# Mutating a minibinder against bacterial 3-isopropylmalate dehydratase

Target, 3-isopropylmalate dehydratase: MNEYHKLCVRTMSRIISTDDIIPGRYKHMYTDTDELAKHVFENIFPGLADTFAPGDVICSTDTFGIGSSREQAVSSLISAGIHTVIAPRFGRIFFRNAWNLGLVAIEIARLPITEGDQISIDLDSGELRGDFGLTRFAPPPNRMLEMVKQGGLLAMISRQLASQSSLNEGGTPQ

Starting binder: MDDLDELFEFLREYGLLDDDFAKDLARRVAKLLGAEEAPELMEAVEKAKDPEEKFRVILEFVRRYRERRRQ

Structure prediction before any mutation:
Amino acid sequence: MNEYHKLCVRTMSRIISTDDIIPGRYKHMYTDTDELAKHVFENIFPGLADTFAPGDVICSTDTFGIGSSREQAVSSLISAGIHTVIAPRFGRIFFRNAWNLGLVAIEIARLPITEGDQISIDLDSGELRGDFGLTRFAPPPNRMLEMVKQGGLLAMISRQLASQSSLNEGGTPQ
Amino acid sequence: MDDLDELFEFLREYGLLDDDFAKDLARRVAKLLGAEEAPELMEAVEKAKDPEEKFRVILEFVRRYRERRRQ
Repeated sequence: MNEYHKLCVRTMSRIISTDDIIPGRYKHMYTDTDELAKHVFENIFPGLADTFAPGDVICSTDTFGIGSSREQAVSSLISAGIHTVIAPRFGRIFFRNAWNLGLVAIEIARLPITEGDQISIDLDSGELRGDFGLTRFAPPPNRMLEMVKQGGLLAMISRQLASQSSLNEGGTPQ
Repeated sequence: MDDLDELFEFLREYGLLDDDFAKDLARRVAKLLGAEEAPELMEAVEKAKDPEEKFRVILEFVRRYRERRRQ
């Protein structure tokens, strides 16, 4: 199921550009994910990425991911442990890259939340719950959810290149 | 119908195909294909005129690689 519980909110209250997420000097690091994670938000929020824990979710009050088409803005967030971002608006290309790389990007106009609040998200029903109650959002199409569940388009393709035998044999042992 | 064909049609229908994504996908696929096929893929992607053609090229290399590994 596409249901996430006890996600810890990390708030941002400004427009966040792709350069703010990961400086442009790292544009050559397409697959070096551990190194990218070291530099997430390093110019605008030094030290912040070191505090991210599993289950943290970024909640922005303003546009997130505006600027250039750099996929490293998405892959660096994933590498730093962030798998979900909530914002009222996303940069168009960032939004596409997010879903294609397996980062859940949810558009919600306003949430009454504070740093450290806990929320839960049901992607199938388009429901987000916290101490404030329930907020609804447009559920992503099922194919988009399946793509994210498999780690994004790149992960899906990589899996198909690496693994052929189990899909082509009759009667797979369980 | 091929699962890659269904994925391609979904991406096209929802406007998720763009030039930068296609180039990034090509680079990752090239890394997985290895030194023998990577230059051929990257040349074919560079010659493709739009994101849809780039994606089709990438899928053809993935299919070819899958077929060769089955043997």

All structures and effects here were computed rather than measured, with each outcome drawn from a comparison of predicted interfaces.

## Round 1: L16N

The binder mutation L16N left predicted affinity about the same, and the starting design remained the parent. L16, in the loop after helix 1, lay against target R96, and asparagine did likewise, suggesting that this contact did not need a hydrophobic side chain. Elsewhere, binder F55 lost touch with target L153.

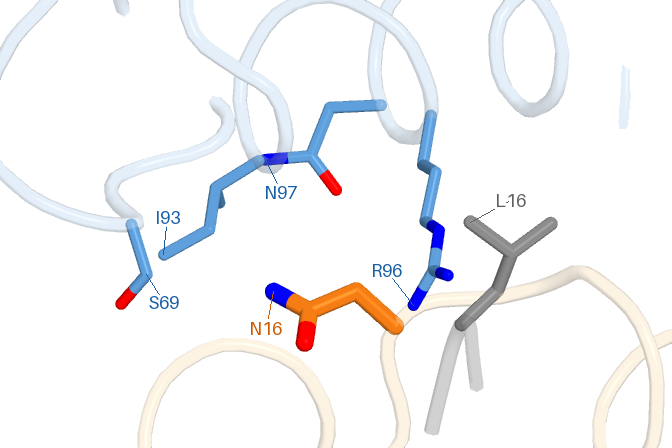
L16N near target S69, I93, R96 and N97, with the old binder overlaid on the new pose (old side chain gray, new one orange, target residues blue). Here and below, any dashes link polar atoms that lie close in one sampled model; only those that persist from model to model count as bonds in the text.

## Round 2: Y14F+R27F+L33R

This variant was predicted to bind more weakly and was dropped. In the parent, Y14 on helix 1 rested on target P141, while on helix 2, R27 met target Y30 and L33 had no consistent partner. The variant could not be placed reliably on the target, so neither its contacts nor the responsible mutation could be identified.

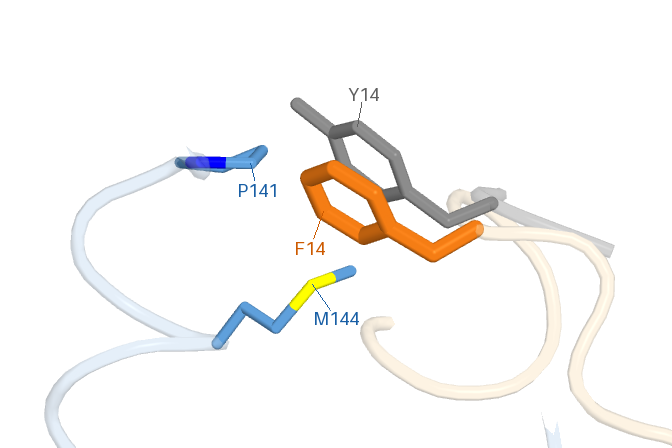
Y14F near target P141 and M144, with the variant overlaid on the parent's pose.

## Round 3: G15A+F21N+R66I

Predicted affinity fell with G15A+F21N+R66I, and the parent was kept. The backbone of loop residue G15 had hydrogen-bonded to target R96, F21 on helix 2 had contacted target N100 and L153, and R66 on helix 4 had hydrogen-bonded to target Q160 and touched Q164. The variant's placement was uncertain, and any of these changes could have contributed.

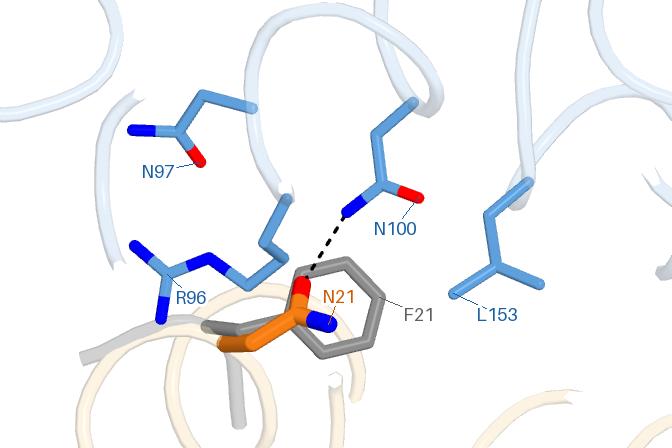
F21N with target R96, N97, N100 and L153.

## Round 4: Y14R+R66G+R70A

Y14R+R66G+R70A gave a poorer predicted binder, which was set aside. It replaced the ring resting on target P141 and removed two helix 4 arginines: R66, which engaged target Q160 and Q164, and R70, which only grazed Q164. No dependable binding arrangement emerged to show which change mattered.

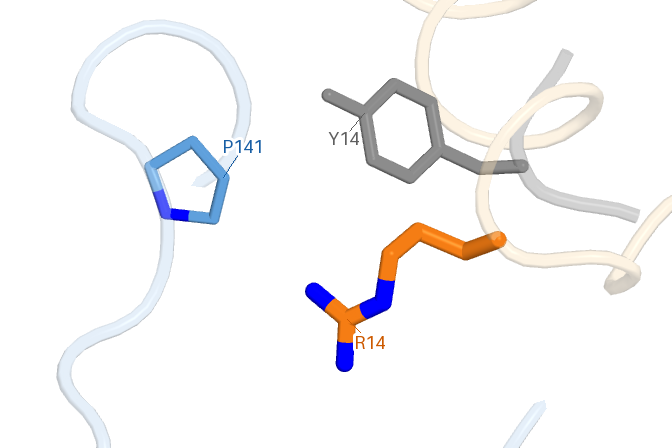
Y14R with target P141.

## Round 5: Y14R

On its own, Y14R was also expected to be a weaker binder and was not kept. Again the complex could not be modelled with confidence, so this mutation could have accounted for the previous result. In this parent, a flexible, charged side chain was apparently a poor substitute for the ring against target P141.

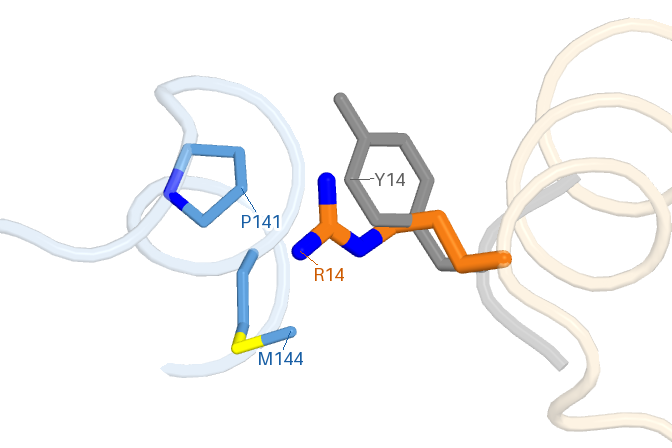
Y14R near target P141 and M144, with the variant overlaid on the parent's pose.

## Round 6: Y65I

Y65I made no appreciable difference to predicted affinity, so the parent stood. Tyrosine and isoleucine at this helix 4 position both contacted target L161, suggesting that either nonpolar surface would serve. Binder R69 gained a hydrogen bond to the backbone of target L161, without evident benefit.

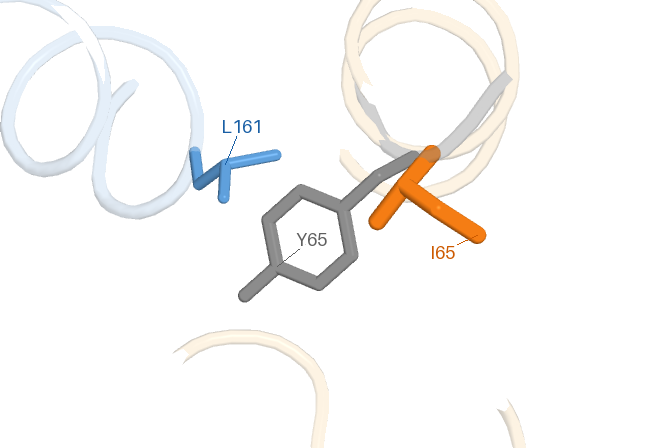
Y65I beside target L161, with the old binder overlaid on the new pose.

## Round 7: F21Y+R66G+R70A

This combination was predicted to bind about as tightly as the parent and was not adopted. The binder repositioned, with Y21 lying against target R96 where F21 had met N100 and L153. G66 lacked the hydrogen bond to target Q160, and A70 had no regular partner. Binder D3 traded target Q160 for a salt bridge to R143, and binder F10 reached target P141. The two arginines looked dispensable here, although the new contacts may have masked a cost.

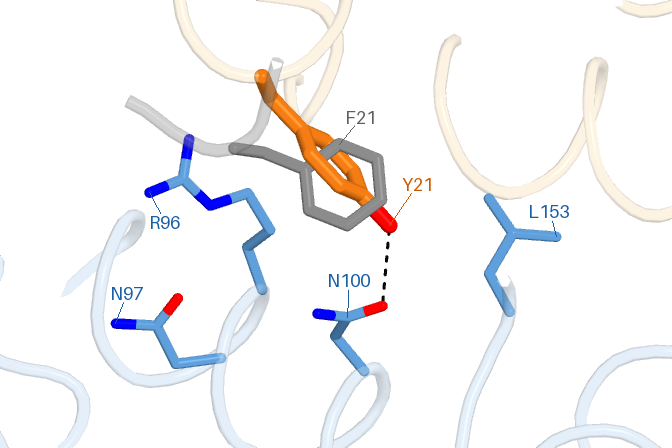
F21Y with target R96, N97, N100 and L153.

## Round 8: L11Y

With L11Y, predicted affinity rose sharply, and the variant became the parent. L11, on helix 1, had made a hydrophobic contact with target L153. Tyrosine, which is longer and carries a hydroxyl, instead hydrogen-bonded to target N100.

The binder also settled into a different position. Its E6 met target R143, its F10 met P141, and its G15 backbone hydrogen-bonded to R92. Binder D3, L7 and L25 gave up contacts with target Q160, L153 and L154, respectively. The gain probably reflected both the new polar anchor and this reseating of helix 1.

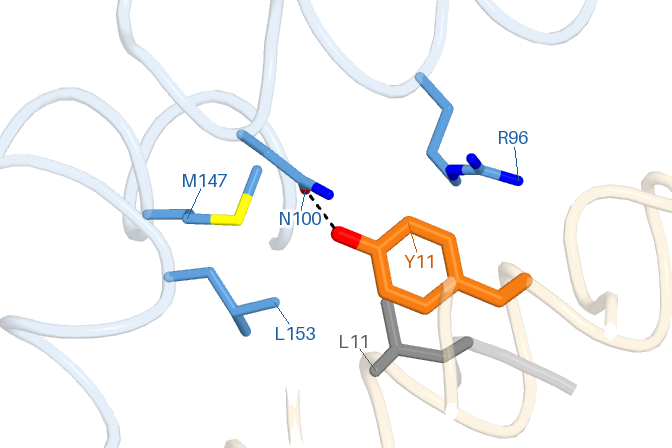
L11Y with target R96, N100, M147 and L153.

## Round 9: Y14R

In the new parent, Y14R was predicted to bind much more tightly, and it was carried forward. After the repositioning, Y14 had no lasting target contact. Arginine formed a salt bridge with target E107, lay along F95 and hydrogen-bonded through its backbone to R92. Binder Y11 and L32 added contacts with target M144 and L154, while binder R66 lost a hydrogen bond to the target Q160 backbone.

The same mutation had lowered predicted affinity in round 5. The likely difference was that L11Y had brought position 14 within reach of an acidic partner and an aromatic surface, both well suited to arginine.

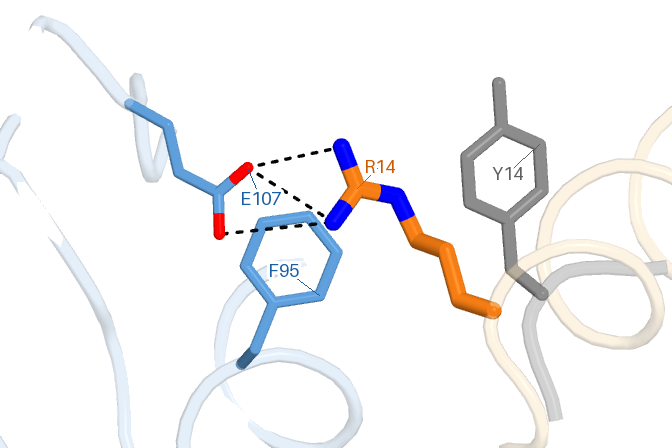
Y14R with target F95 and E107.

## Round 10: R70K

Predicted affinity held steady with R70K, and the parent was retained. R70 had no persistent partner, and lysine only brushed target Q164. Little effect was consistent with a charge-preserving swap at the edge of the interface.

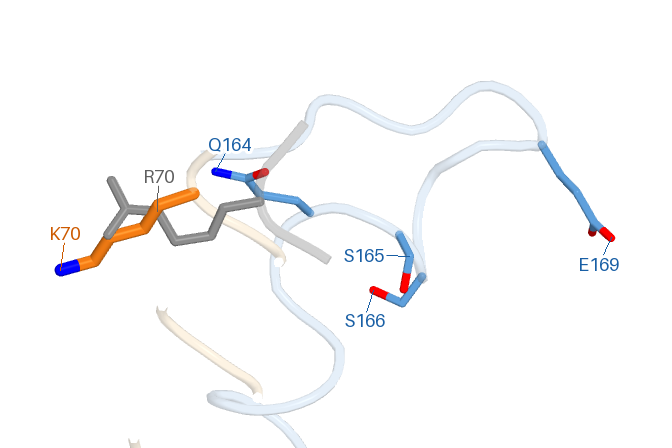
R70K near target Q164, S165, S166 and E169.

## Round 11: F21N

F21N produced a far poorer predicted binder and was discarded. The F21 ring had sat against target R96 and L153, and without it the binder had no reliable placement. A small polar amide probably could not cover the leucine and the arginine's hydrocarbon stem. This agreed with round 3, and with round 7, where a variant that kept a ring here was tolerated.

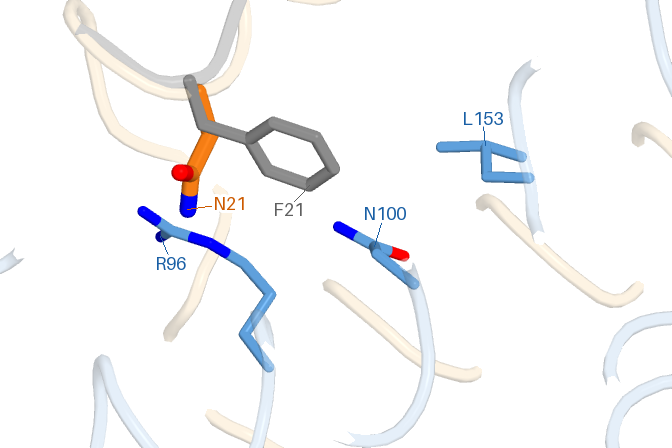
F21N near target R96, N100 and L153, with the variant overlaid on the parent's pose.

## Round 12: F10H+Y11F+D18A

These mutations were together predicted to weaken binding, and none was kept. H10 retained the contacts of F10 with target P141 and M144 but not F95. F11 lay against target N100, M147 and L153, without the hydrogen bonds Y11 had made to N100 and the R96 backbone. In the loop, A18 still touched target R96 but could not replace the salt bridge of D18. Binder G15 and L16 also lost their contacts with target R92. The missing polar interactions were a plausible cause, though no mutation was isolated.

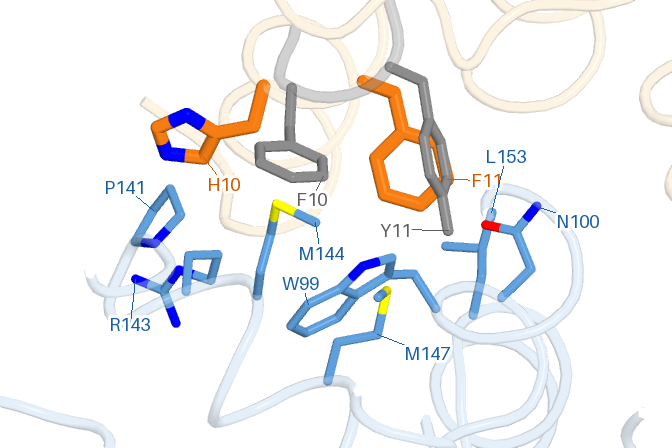
Y11F and F10H with target W99, N100, P141, R143, M144, M147 and L153.

## Round 13: R28V

Predicted affinity dropped steeply with R28V, so the parent stayed. R28, on helix 2, had formed a salt bridge with target E71 while touching L154, and valine kept only the latter contact. Binder L25 and V29 also came away from target L153 and I157. Although binder D24 no longer sat close to the like-charged target E71, this did not compensate. The salt bridge probably helped hold helix 2 in place.

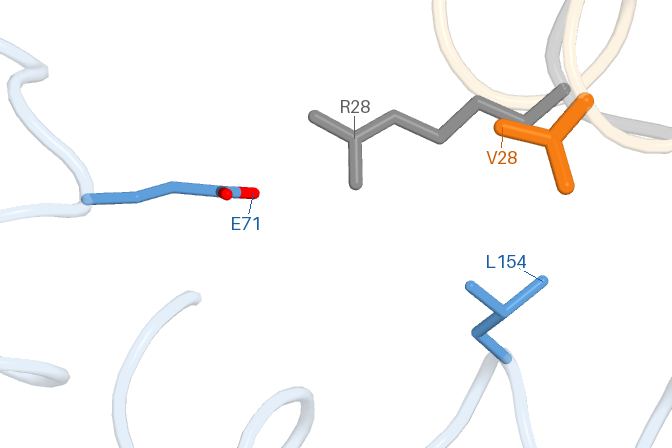
R28V with target E71 and L154.

## Round 14: L7F

L7F was expected to be a much weaker binder and was rejected. L7, on helix 1, had nestled among target R143, M144, M147 and M156. Phenylalanine kept M144 and M147 but exchanged the others for L153. Binder F10 and Y11 gained contact with target W99, yet Y11 lost M144, and binder F21 and L32 lost target L153 and L154. The ring may have been too bulky for this methionine-rich patch, unsettling neighbouring contacts.

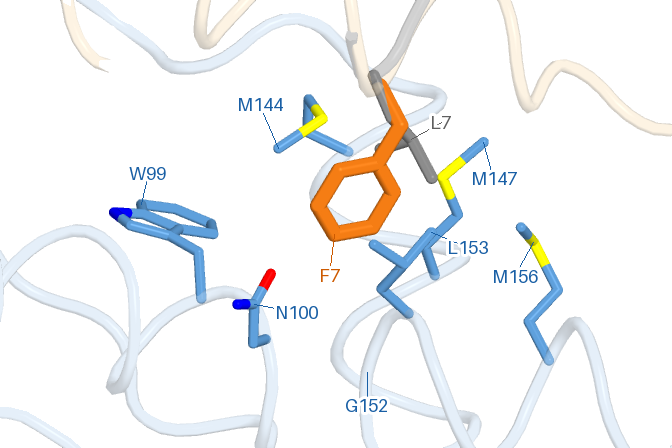
L7F with target W99, N100, M144, M147, G152, L153 and M156.

## Round 15: D3P+L7V+R69K

This variant was a better predicted binder and became the parent. P3 still touched target R143, though without the salt bridge D3 had made there or its hydrogen bond to Q160. V7 kept the contacts with target M144, M147 and M156, and K69, like R69, stayed at the fringe near target L161. Binder L4 now reached target M156, and binder F10 and Y11 reached W99.

The smaller valine may have let helix 1 sit more snugly, and proline is often comfortable at the start of a helix. With the mutations made together, none could be credited individually.

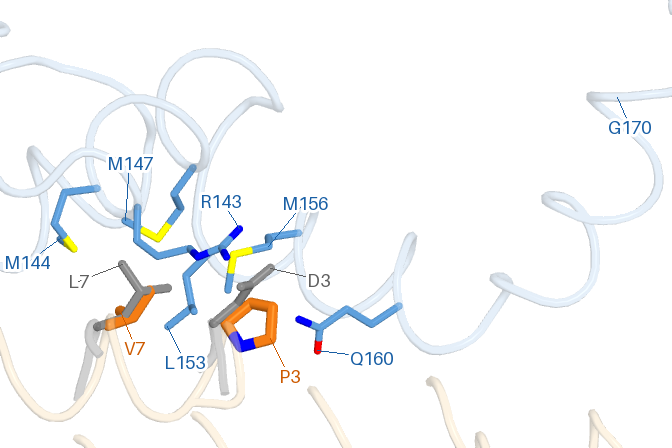
L7V and D3P with target R143, M144, M147, L153, M156, Q160 and G170.

## Round 16: D2E+Y11E+Y65V

Predicted affinity declined with D2E+Y11E+Y65V, and the variant was dropped. Position 2, near the binder's N-terminus, went from skimming target Q160 to no stable contact, and V65 preserved the contact with target L161. E11 still hydrogen-bonded to target N100 but lost the tyrosine's bonds to the target backbone and its packing against R96, W99 and M144. Binder F10 also left target W99. Y11E was the likeliest cause, though not tested alone, which hinted that the ring mattered along with the hydroxyl.

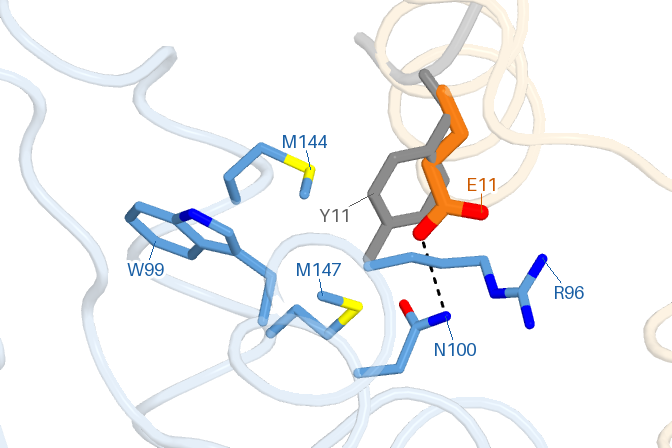
Y11E with target R96, W99, N100, M144 and M147.

## Round 17: L16N

L16N again left predicted affinity essentially unchanged and was not adopted. Leucine had lain against target R92, F95 and R96. Asparagine gave up F95 but added hydrogen bonds to R92 and R96. Meanwhile, binder G15 lost its hydrogen bond to target R92, and binder Y11 lost the one to the target N100 backbone. Gains and losses appeared to cancel.

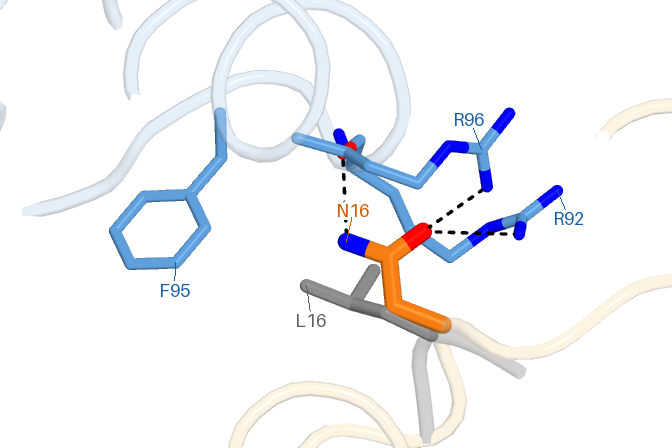
L16N with target R92, F95 and R96.

## Round 18: P3N+V62F+K69W

P3N+V62F+K69W was predicted to bind more weakly, leaving the parent in place. Each new residue added contacts: N3 hydrogen-bonded to target R143 and touched M156, F62 on helix 4 reached target I157 as well as L161, and W69 lay against target Q164 and N168. However, binder L4 and V7 both lost target M156, and binder R66 lost target Q160. The bulkier helix 4 residues may have disturbed the fit of helix 1, but their effect could not be separated from that of P3N.

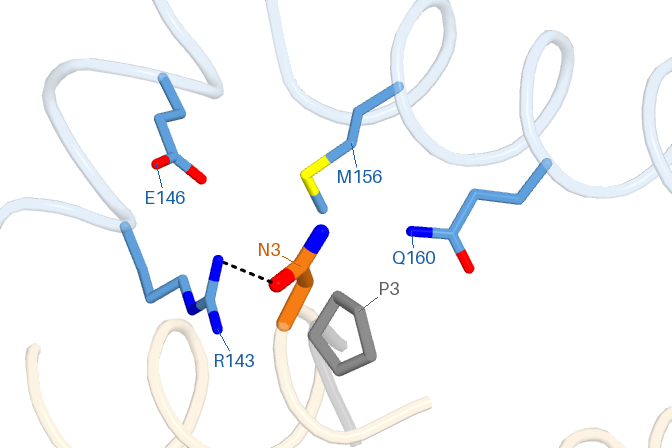
P3N with target R143, E146, M156 and Q160.

## The final design

The best design came from round 15 and carried D3P+L7V+L11Y+Y14R+R69K. It was predicted to bind far more tightly than the starting binder, with a confidently modelled interface.

Final binder: MDPLDEVFEFYRERGLLDDDFAKDLARRVAKLLGAEEAPELMEAVEKAKDPEEKFRVILEFVRRYRERKRQ

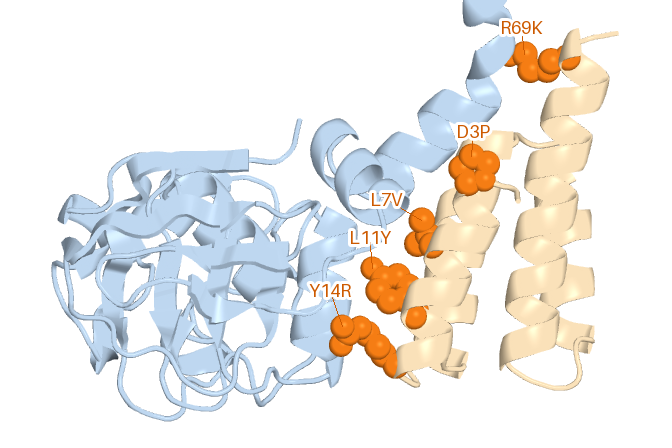
The final complex, with the target pale blue, the binder pale orange and the side chains that differ from the start as orange spheres.

## What this target wants from a binder

The predictions favored an interface anchored by helix 1. Tyrosine at binder position 11 supplied both hydrogen bonds at target R96 and N100 and a ring against W99 and M144. With it in place, arginine at 14 could reach target E107 and F95. Binder F10 covered target F95, W99, P141 and M144, while position 7 suited a modest aliphatic residue, valine or leucine, against the target methionines.

On helix 2, the predictions favored an aromatic residue at 21, against target R96 and L153, and arginine at 28, paired with target E71. Binder L25, V29, L32 and L33 covered the hydrophobic stretch from target L153 to L161. In the loop, G15 and D18 engaged target R92 and R96, though neither was tested alone. Positions 16, 65 and 70 accepted the single substitutions tried.

The changes to avoid, by these predictions, were a bulky ring at 7, a small polar residue at 21, loss of the charge at 28 and, less certainly, replacing Y11. Extra contacts did not guarantee higher predicted affinity, and a mutation disfavored in one parent could be worth retrying once the binder had moved.